# Designing a minibinder against carboxymethylenebutenolidase

The target is a bacterial carboxymethylenebutenolidase.

Target sequence: MRRTLLSSGPVLAVSFLALSASRVPPVDIHAEWVKYANRAGDSVTAYLAYPERPDPAPAMIVIHEIFGLSDWIREVTEDLAEAGYVAIAPDLLSRRGGTAAQEDARRAISGLPPDSITVDLDGAFEYLRSLKAVRGDAIGVIGFCWGGGQSFRYATNNPRLRAAVVCYGPAPDLATVGRISAPVLGVYAENDARINANLPDVERAMREAGKTFRHTIYPGTGHGFLRTRNQPSQADRAWQDILAFLKERLGG

Starting binder: MKTRPERLYERLRRNYPDDFPEEDAEEFAERFREKGIVNIKPDKDPDDLSDEEVDFLYDVAEMEGII

Predicted starting complex, target first:
């Protein structure tokens, strides 16, 4: 009945040009809203996206920006699923009624106690480990802006993480980086002086603690450039660098 | 007496003087009001904001395109 696809392979001996394009078929994904309990017994609403595949997949926790669990964060979660990960984006405002209930999500996020964020992220981590579709020893975390800082901090609080990606986010208290087990990838904007001023100290603290920290500053980009895409080629490059890191560390 | 948006601008300026020049204070204070930044920690005196809280407000200013 359907038309599904015929492989459009360049049967035509034409060309090496066509061959440079990816020929990987798109991965079918599913997405749904789920709820999980954190260890304090609170219910956390989260967006879950996952690939259609027969074997267990590596997994990612996606930490939202100051706007809460936005459309863009759900898109990122789906992009990770398309790349082969089971991805979950918790709404960290769940105990306040969720992102959509806020008159101003920025105000609500500014009031979150750091320990309550850890409790909710630990809940997401344990939820992922409970899924048959997840390789429970291959879970990472990624976050953006404020959520980038939370990703870095969560790496200090969960020694079972296997990868952490920090997108234009501040470092945690550098006295705590010795707790990190996961390799950390930093993704930074060139035009982000406040964040970038700390990078030499982060590099030094991570090196002195014997921890892995790799980072790139992307030319011509501003804070939040993966969402704003004011430099689309650099945003695409950064996303591919993230996926390469995750494949290396999680086996996607 | 200075308004709350002006006092918030001065508080950010204390930590980041190169990013918040004094000569632009009136313009930025108006943008802080327009973007509702004054309402994020509404009960806290700007002089009592911690460095971490100031950094959060810096993030807001960047993400809203003020700076």
């Amino acid at each position: 009945m359907r038309r599904t696809l015929l492989s459009s392979g360049p049967v035509l001996a034409v060309s090496f040009l066509a061959l440079s394009a990816s020929r990987v078929p798109p991965v079918d994904i599913h997405a749904e809203w789920v709820k999980y309990a954190n260890r304090a017994g609170d219910s956390v609403t989260a967006y879950l996206a996952y690939p259609e595949r027969p074997d267990p997949a590596p997994a990612m926790i996606v930490i939202h920006e100051i706007f809460g669990l936005s459309d863009w964060i759900r898109e990122v979660t789906e992009d990770l699923a398309e790349a082969g990960y089971v991805a979950i984006a918790p709404d960290l405002l769940s105990r306040r009624g969720g992102t959509a209930a806020q008159e101003d999500a920025r105000r609500a996020i500014s009031g979150l106690p750091p320990d309550s964020i850890t409790v909710d992220l630990d809940g997401a981590f344990e939820y992922l480990r409970s899924l048959k579709a997840v390789r429970g020893d291959a879970i990472g975390v990624i976050g953006f802006c404020w959520g980038g800082g939370q990703s870095f901090r969560y790496a200090t609080n969960n020694p079972r993480l296997r990868a952490a990606v920090v997108c234009y986010g501040p470092a945690p208290d550098l006295a705590t980086v010795g707790r990190i087990s996961a390799p950390v990838l930093g993704v930074y904007a060139e035009n982000d002086a406040r964040i970038n001023a700390n990078l030499p100290d982060v590099e030094r603290a991570m090196r002195e603690a014997g921890k892995t920290f790799r980072h790139t500053i992307y030319p011509g980009t501003g804070h939040g450039f993966l969402r704003t895409r004011n430099q689309p080629s650099q945003a695409d490059r950064a996303w591919q660098d993230i996926l390469a890191f995750l494949k290396e560390r999680l086996g996607g | 007496m200075k308004t709350r948006p002006e006092r918030l601008y001065e508080r950010l300026r204390r930590n980041y003087p190169d990013d918040f020049p004094e000569e632009d204070a009136e313009e930025f204070a108006e943008r802080f009001r327009e973007k509702g930044i004054v309402n994020i920690k509404p009960d806290k005196d700007p002089d009592d904001l911690s460095d971490e809280e100031v950094d959060f407000l810096y993030d807001v200013a960047e993400m809203e395109g003020i700076i």

All structures and outcomes here come from computed predictions, not from measurements of binding.

## Variant 1: p.Ile40Leu, p.Lys41Pro, p.Asp59Glu, p.Met63Glu

After these replacements, the binder is predicted to lose affinity relative to the starting design. Binder Met63, in helix 4, lies against target Glu65, Ile66, Phe67, Cys145 and His223. Glutamate keeps the packing with Ile66 and Phe67 but brings a negative charge near Glu65, probably causing repulsion. Binder Glu59 retains a salt bridge to target Arg194 but leaves Cys145, and binder Pro41 loses a hydrogen bond to the target Ser110 backbone. Binder Leu40 preserves its contacts, and Asp55 gains a salt bridge to target Arg194. The starting design remains the best design so far.

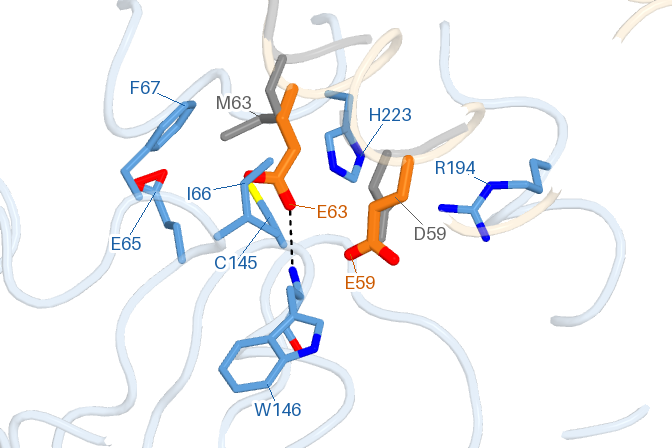
Binder p.Met63Glu and p.Asp59Glu near target Glu65, Cys145 and Arg194, with old side chains gray, new ones orange and target residues blue. Throughout, dashed lines are the polar contacts of just the one model drawn; only those that persist from model to model count as bonds in the text.

## Variant 2: p.Lys41Ser, p.Pro42Gln, p.Phe56Tyr, p.Glu62Arg

Per the model, binding moves sharply downward, and the variant is discarded. No reliable complex emerges, so we can reason only from the old contacts. Binder Phe56, in helix 4, nestles among target Ile66, Arg106, Ile109, Ser110 and Trp146, where tyrosine's extra hydroxyl may fit poorly. Binder Glu62 pairs with target Arg194, which an arginine could repel.

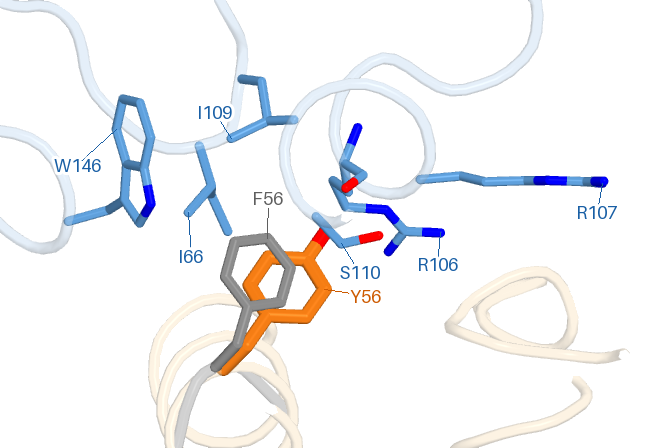
Binder p.Phe56Tyr, overlaid on the earlier pose, near target Ile66, Ile109 and Trp146.

## Variant 3: p.Asn39Gln, p.Ile40Val, p.Phe56Tyr, p.Met63Val

This set seems to hurt predicted binding badly, leaving the binder's placement uncertain. Binder Ile40, in helix 3, normally rests against target Arg106 and Arg107. Valine is shorter than isoleucine and lacks methionine's flexible reach, so it may leave gaps at both 40 and 63. Binder Tyr56 recurs, again with other replacements that obscure its effect.

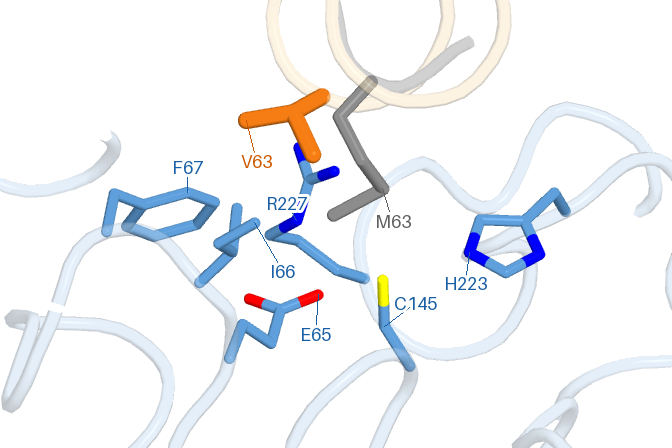
Binder p.Met63Val near target Ile66, Phe67, Cys145 and His223.

## Variant 4: p.Pro42Gln, p.Asp55Trp, p.Asp59Arg, p.Glu64Lys

With these replacements, expect a large loss in affinity; the model finds no dependable binding arrangement. Helix 4 gives up three acids, including binder Asp59 and Glu64, which form salt bridges with target Arg194 and Arg106, respectively. Reversing both charges probably turns attraction into repulsion.

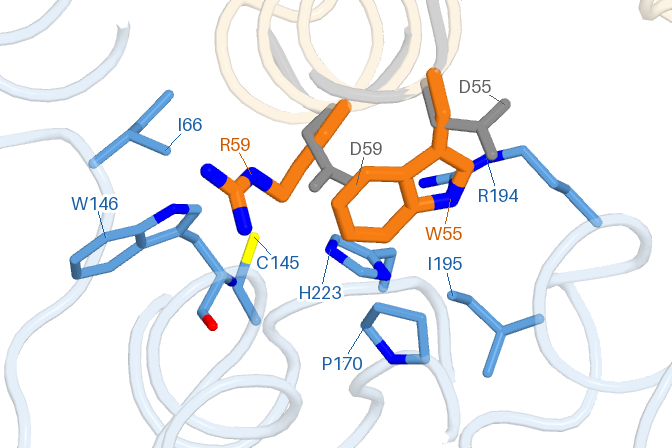
Binder p.Asp59Arg and p.Asp55Trp, overlaid on the earlier pose, near target Cys145, Trp146 and Arg194.

## Variant 5: p.Lys41Pro, p.Pro42Glu, p.Lys44Val, p.Glu62Gln

Modelled binding falls steeply, and the new contacts cannot be trusted. Binder Lys41 normally hydrogen-bonds to target Ser110; proline cannot donate that bond and may distort the end of helix 3. Binder position 62 also loses the charge that pairs with target Arg194. Binder Lys44 has no lasting target contact, though replacing it could reshape its loop.

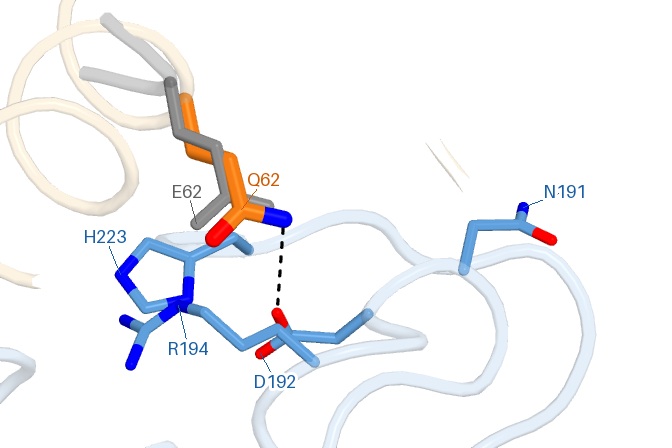
Binder p.Glu62Gln near target Asp192, Arg194 and His223.

## Variant 6: p.Lys35Met, p.Ile37Arg, p.Phe56Arg, p.Tyr58Leu

These replacements appear very damaging to computed binding, and no clear pose results. Arginine at binder position 56 puts a charge where an aromatic ring meets target Ile66, Ile109 and Trp146, a likely mismatch for those nonpolar side chains. Binder Tyr58 also gives up the ring that lies against target Arg194.

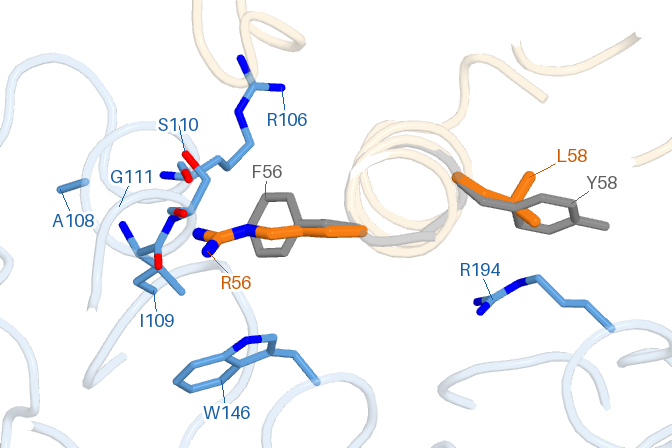
Binder p.Phe56Arg and p.Tyr58Leu, overlaid on the earlier pose, near target Ile109, Trp146 and Arg194.

## Variant 7: p.Lys41Arg, p.Asp55His, p.Tyr58Lys, p.Glu64Met

After this set, the binder shows a large predicted loss in affinity, with no credible docking position. Binder Met64 cannot keep glutamate's salt bridge to target Arg106, and binder Lys58 puts a positive charge where tyrosine touches target Arg194. A less acidic helix 4 plausibly suits these arginines poorly. The starting design is still the best design so far.

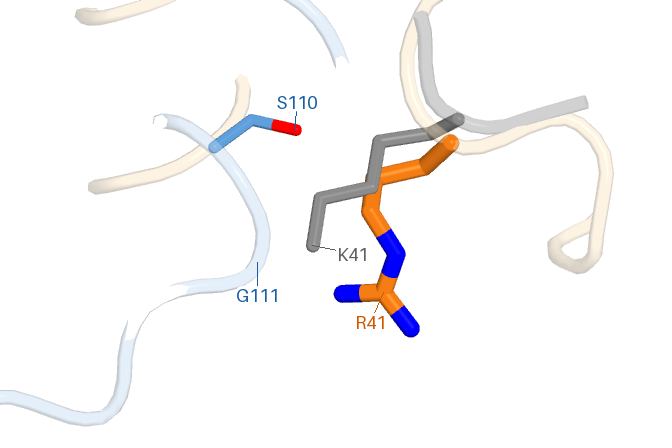
Binder p.Lys41Arg, overlaid on the earlier pose, near target Ser110 and Gly111.

## Variant 8: p.Asn39Lys, p.Lys41Phe, p.Pro42Glu, p.Glu62Gln

Per the model, binding moves strongly upward, and all four replacements are carried forward. Binder Glu62 pairs with target Arg194 but also sits near the negative target Asp192. Neutral glutamine gives up the salt bridge, hydrogen-bonds to Asp192 and stays against target His223. Binder Asp55 now makes its own salt bridge to Arg194.

In the binder loop, Glu42 adds a salt bridge to target Arg107, which binder position 39 still only grazes. Binder Phe41 touches target Ser110 without lysine's hydrogen bond. Better charge matching is a plausible explanation, but Glu42 and Gln62 also occur in variant 5, so the accompanying replacements evidently matter.

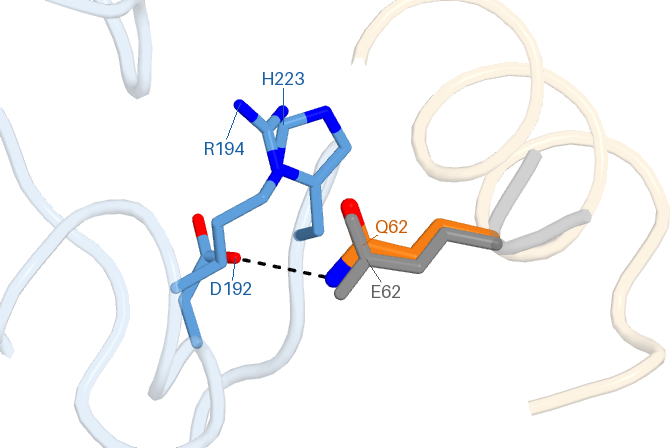
Binder p.Glu62Gln beside target Asp192, Arg194 and His223.

## Variant 9: p.Ala25Leu, p.Phe28Lys, p.Lys39Asn, p.Phe41Ala

This combination seems not to matter for predicted binding and is not kept. Binder positions 25 and 28, in helix 2, make no persistent target contact before or after. Binder Ala41 loses touch with target Ser110, while binder Asn39 makes a backbone hydrogen bond to target Arg107. Either the effects cancel, or Lys39 and Phe41 contribute little.

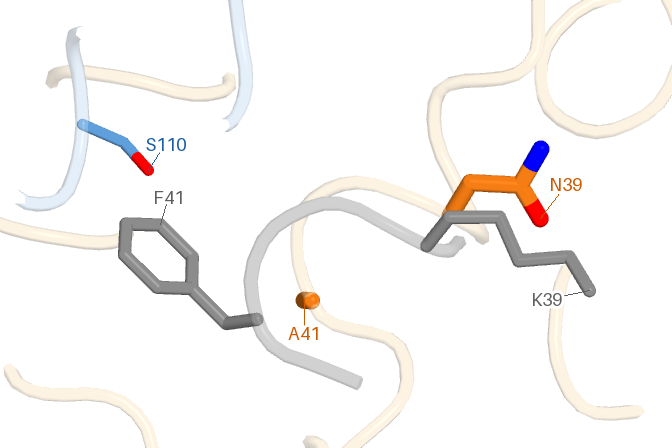
Binder p.Lys39Asn and p.Phe41Ala with target Ser110.

## Variant 10: p.Tyr16Ser, p.Lys35Ala, p.Tyr58Ser, p.Glu64Val

After these replacements, computed affinity is far below that of the best design so far, and the pose is unresolved. Binder Tyr16, in a loop, and Tyr58 both lean on target Arg194, and serine offers much less surface. Valine at binder position 64 cannot form a salt bridge with target Arg106. The binder probably loosens its hold on both arginines.

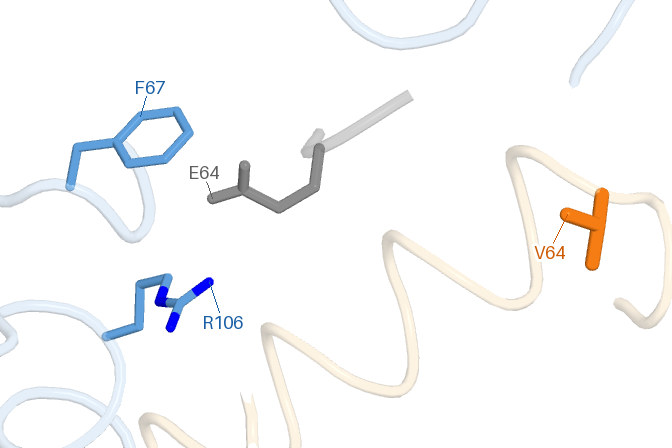
Binder p.Glu64Val, overlaid on the earlier pose, near target Phe67 and Arg106.

## Variant 11: p.Lys39Gln, p.Ile40Thr, p.Phe56Asn, p.Met63Arg

Binding drops steeply in the model, which cannot place the binder reliably. Three nonpolar binder residues become polar or charged. Asn56 is probably too small and polar to cover target Ile109 and Trp146, while binder Arg63 would bring a charge against target Ile66 and Phe67.

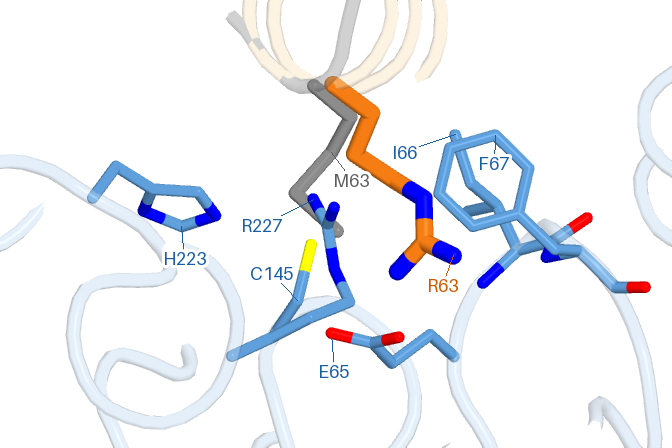
Binder p.Met63Arg, overlaid on the earlier pose, near target Glu65, Ile66, Phe67 and His223.

## Variant 12: p.Ile37Lys, p.Ile40Val, p.Asp55Pro, p.Met63Gln

These replacements seem to hurt modelled binding severely, and no convincing complex forms. Proline removes binder Asp55's salt bridge to target Arg194 and may disturb helix 4. Glutamine roughly matches methionine in length, but burying its amide against target Ile66 and Phe67 could cost hydrogen bonds to water.

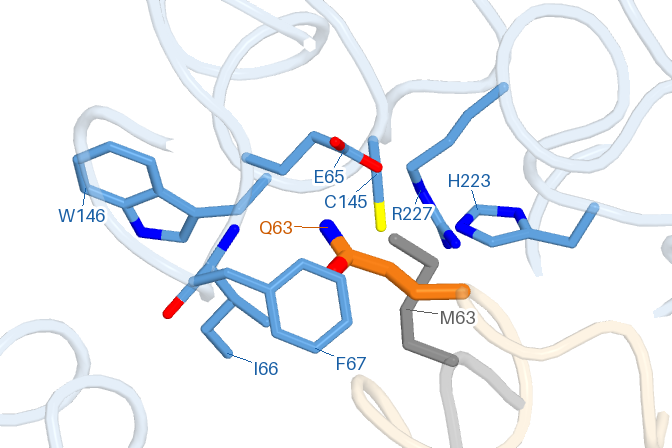
Binder p.Met63Gln near target Ile66, Phe67, Cys145 and His223.

## Variant 13: p.Lys35Tyr, p.Phe41Tyr, p.Phe56Met, p.Asp59Leu

With this set, the binder is expected to lose affinity, so variant 8 stands. Binder Met56 reaches target Ser110 and Trp146 but misses Ile66, Arg106 and Ile109, suggesting that a flexible chain fills this site less well than a ring. Binder Leu59 keeps target Cys145 and adds Trp146 and His223, but forfeits the Arg194 salt bridge. Binder Ile40 also slips off target Arg106. Both new tyrosines preserve the contacts at their positions.

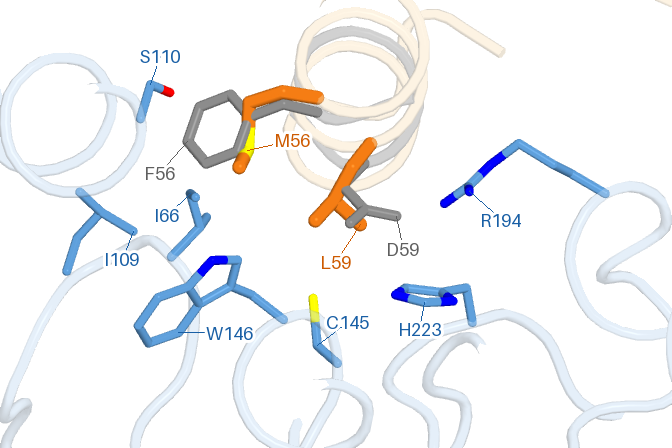
Binder p.Phe56Met and p.Asp59Leu near target Ser110, Trp146, Arg194 and His223.

## Variant 14: p.Arg4Leu, p.Arg14Glu, p.Glu53Gln, p.Val60Ala

Per the model, binding moves upward, and this becomes the best design so far. Of the four binder positions, only 60, in helix 4, consistently meets the target. Valine rests against target Ile66 and Arg106, whereas alanine merely brushes Ile66.

New contacts appear elsewhere. Binder Gly36 and Met63 make backbone hydrogen bonds to target Arg106 and Arg227, respectively. Binder Asp43 gains a salt bridge to target Arg107, while binder Glu42 loses its packing there but keeps its salt bridge. The smaller alanine may let the binder settle differently, although the other three replacements could act through its fold or overall charge.

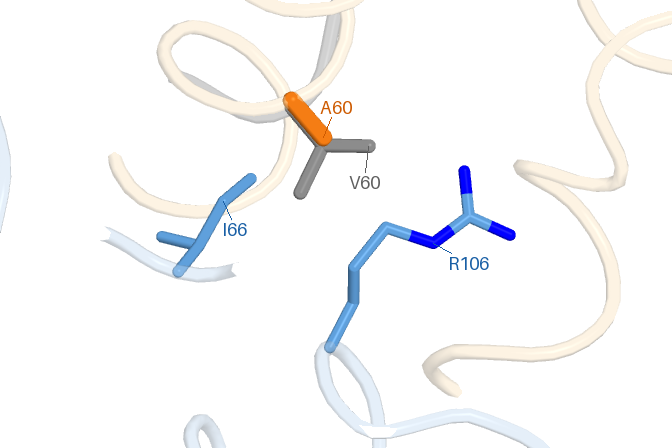
Binder p.Val60Ala near target Ile66 and Arg106.

## Variant 15: p.Lys39Asp, p.Ile40Asp, p.Gln62Tyr, p.Met63Leu

This group appears to weaken predicted binding greatly, leaving the interface undefined. Aspartate might seem suited to target Arg106, but it removes the nonpolar surface that binder Ile40 lays against that residue. Bulky binder Tyr62 may not reproduce the hydrogen bond to target Asp192, and branched leucine may fit methionine's site poorly.

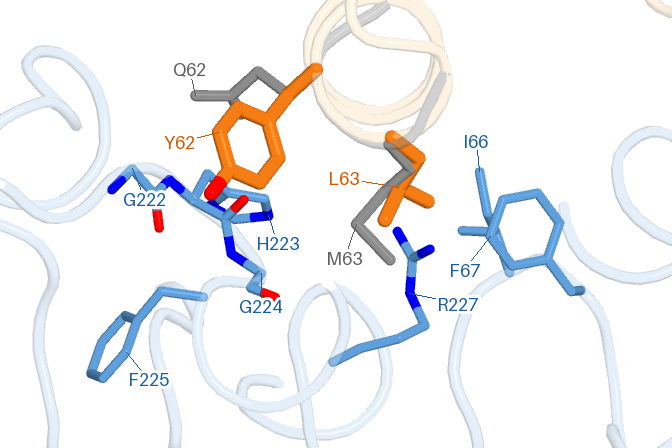
Binder p.Met63Leu and p.Gln62Tyr, overlaid on the earlier pose, near target Phe67, His223 and Arg227.

## Variant 16: p.Ile40His, p.Phe41Thr, p.Gln62Leu, p.Glu64Arg

After these replacements, a large loss in affinity is predicted, with no trustworthy pose. Binder Glu64 touches target Phe67 and pairs with target Arg106, so arginine there probably causes repulsion. Binder His40 alters another partner of Arg106, and the side chain of binder Leu62 cannot hydrogen-bond to target Asp192.

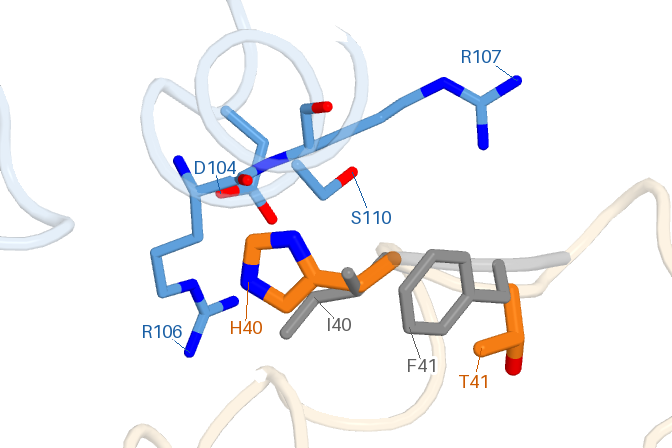
Binder p.Ile40His and p.Phe41Thr, overlaid on the earlier pose, near target Arg106, Arg107 and Ser110.

## Variant 17: p.Tyr16Gln, p.Lys39Ala, p.Ile40Glu, p.Phe56Ile

Computed binding moves far downward, and the binder's position is doubtful. Binder Ile56 remains hydrophobic but may not span target Ile66, Ile109 and Trp146 as the flat ring does. Replacing binder Tyr16 and Ile40 could also weaken packing against target Arg194 and Arg106, respectively.

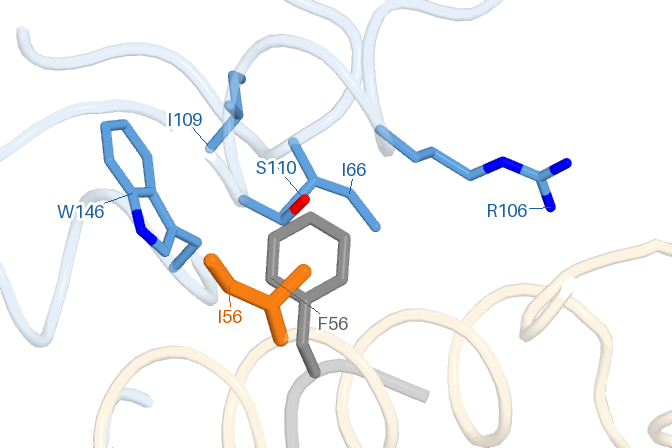
Binder p.Phe56Ile near target Ile66, Ile109 and Trp146.

## Variant 18: p.Lys35Ser, p.Phe56Glu, p.Gln62Glu, p.Met63Arg

These replacements seem very harmful to predicted binding and yield no well-defined complex. The binder's two broadest packing residues, Phe56 and Met63, both become charged, which probably makes them costly to bury. Restoring binder Glu62 may also revive repulsion with target Asp192.

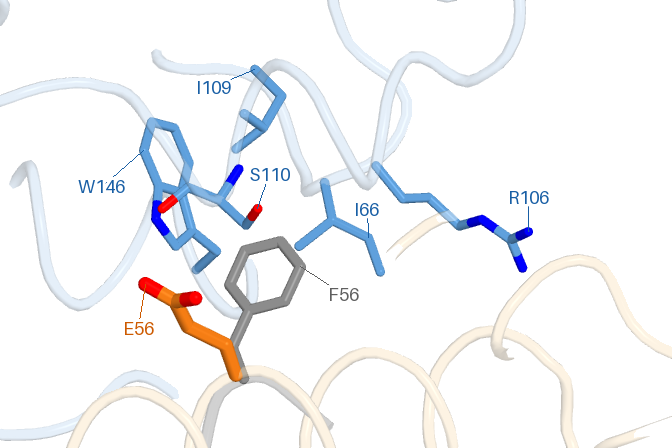
Binder p.Phe56Glu, overlaid on the earlier pose, near target Ile66, Arg106, Ile109 and Trp146.

## The final design

Variant 14 is the overall best, with a confidently modelled interface and far better predicted binding than the start. It carries p.Asn39Lys, p.Lys41Phe, p.Pro42Glu and p.Glu62Gln from variant 8, plus p.Arg4Leu, p.Arg14Glu, p.Glu53Gln and p.Val60Ala.

Final binder: MKTLPERLYERLRENYPDDFPEEDAEEFAERFREKGIVKIFEDKDPDDLSDEQVDFLYDAAQMEGII

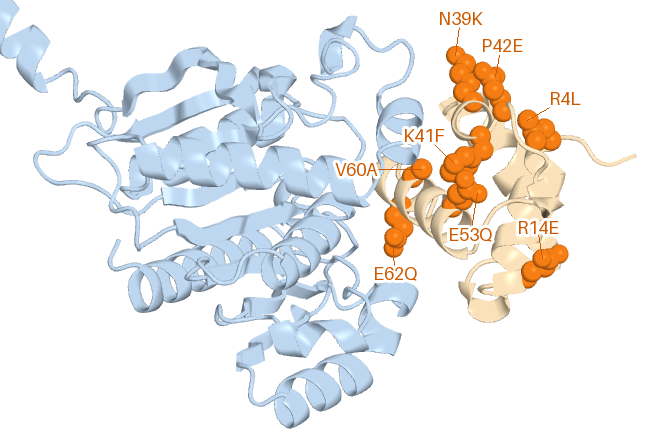
The whole final complex, with the target pale blue, the binder pale orange and side chains that differ from the start as orange spheres.

## What this target wants from a binder

Every variant changes several residues, so preferences at single positions are inferences. The predictions favor two hydrophobic anchors on binder helix 4: the Phe56 ring against target Ile66, Ile109 and Trp146, and flexible Met63 against target Ile66, Phe67, Cys145 and His223.

Around these anchors, they favor meeting the target's arginines with acids and packing surfaces. Target Arg194 takes binder Asp55 and Asp59, along with Tyr16 and Tyr58. Target Arg106 takes binder Glu64 and Ile40, and target Arg107 takes binder Glu42 and Asp43. Near target Asp192, the favored designs use a neutral hydrogen-bonding side chain, binder Gln62. Alanine is accommodated at binder position 60, and position 41 does not appear to need a large side chain.

The predictions disfavor variants that make the anchors smaller or more polar, remove or reverse the charges at binder positions 55, 59 and 64, put polar residues at 40, or introduce proline into the contacting helices.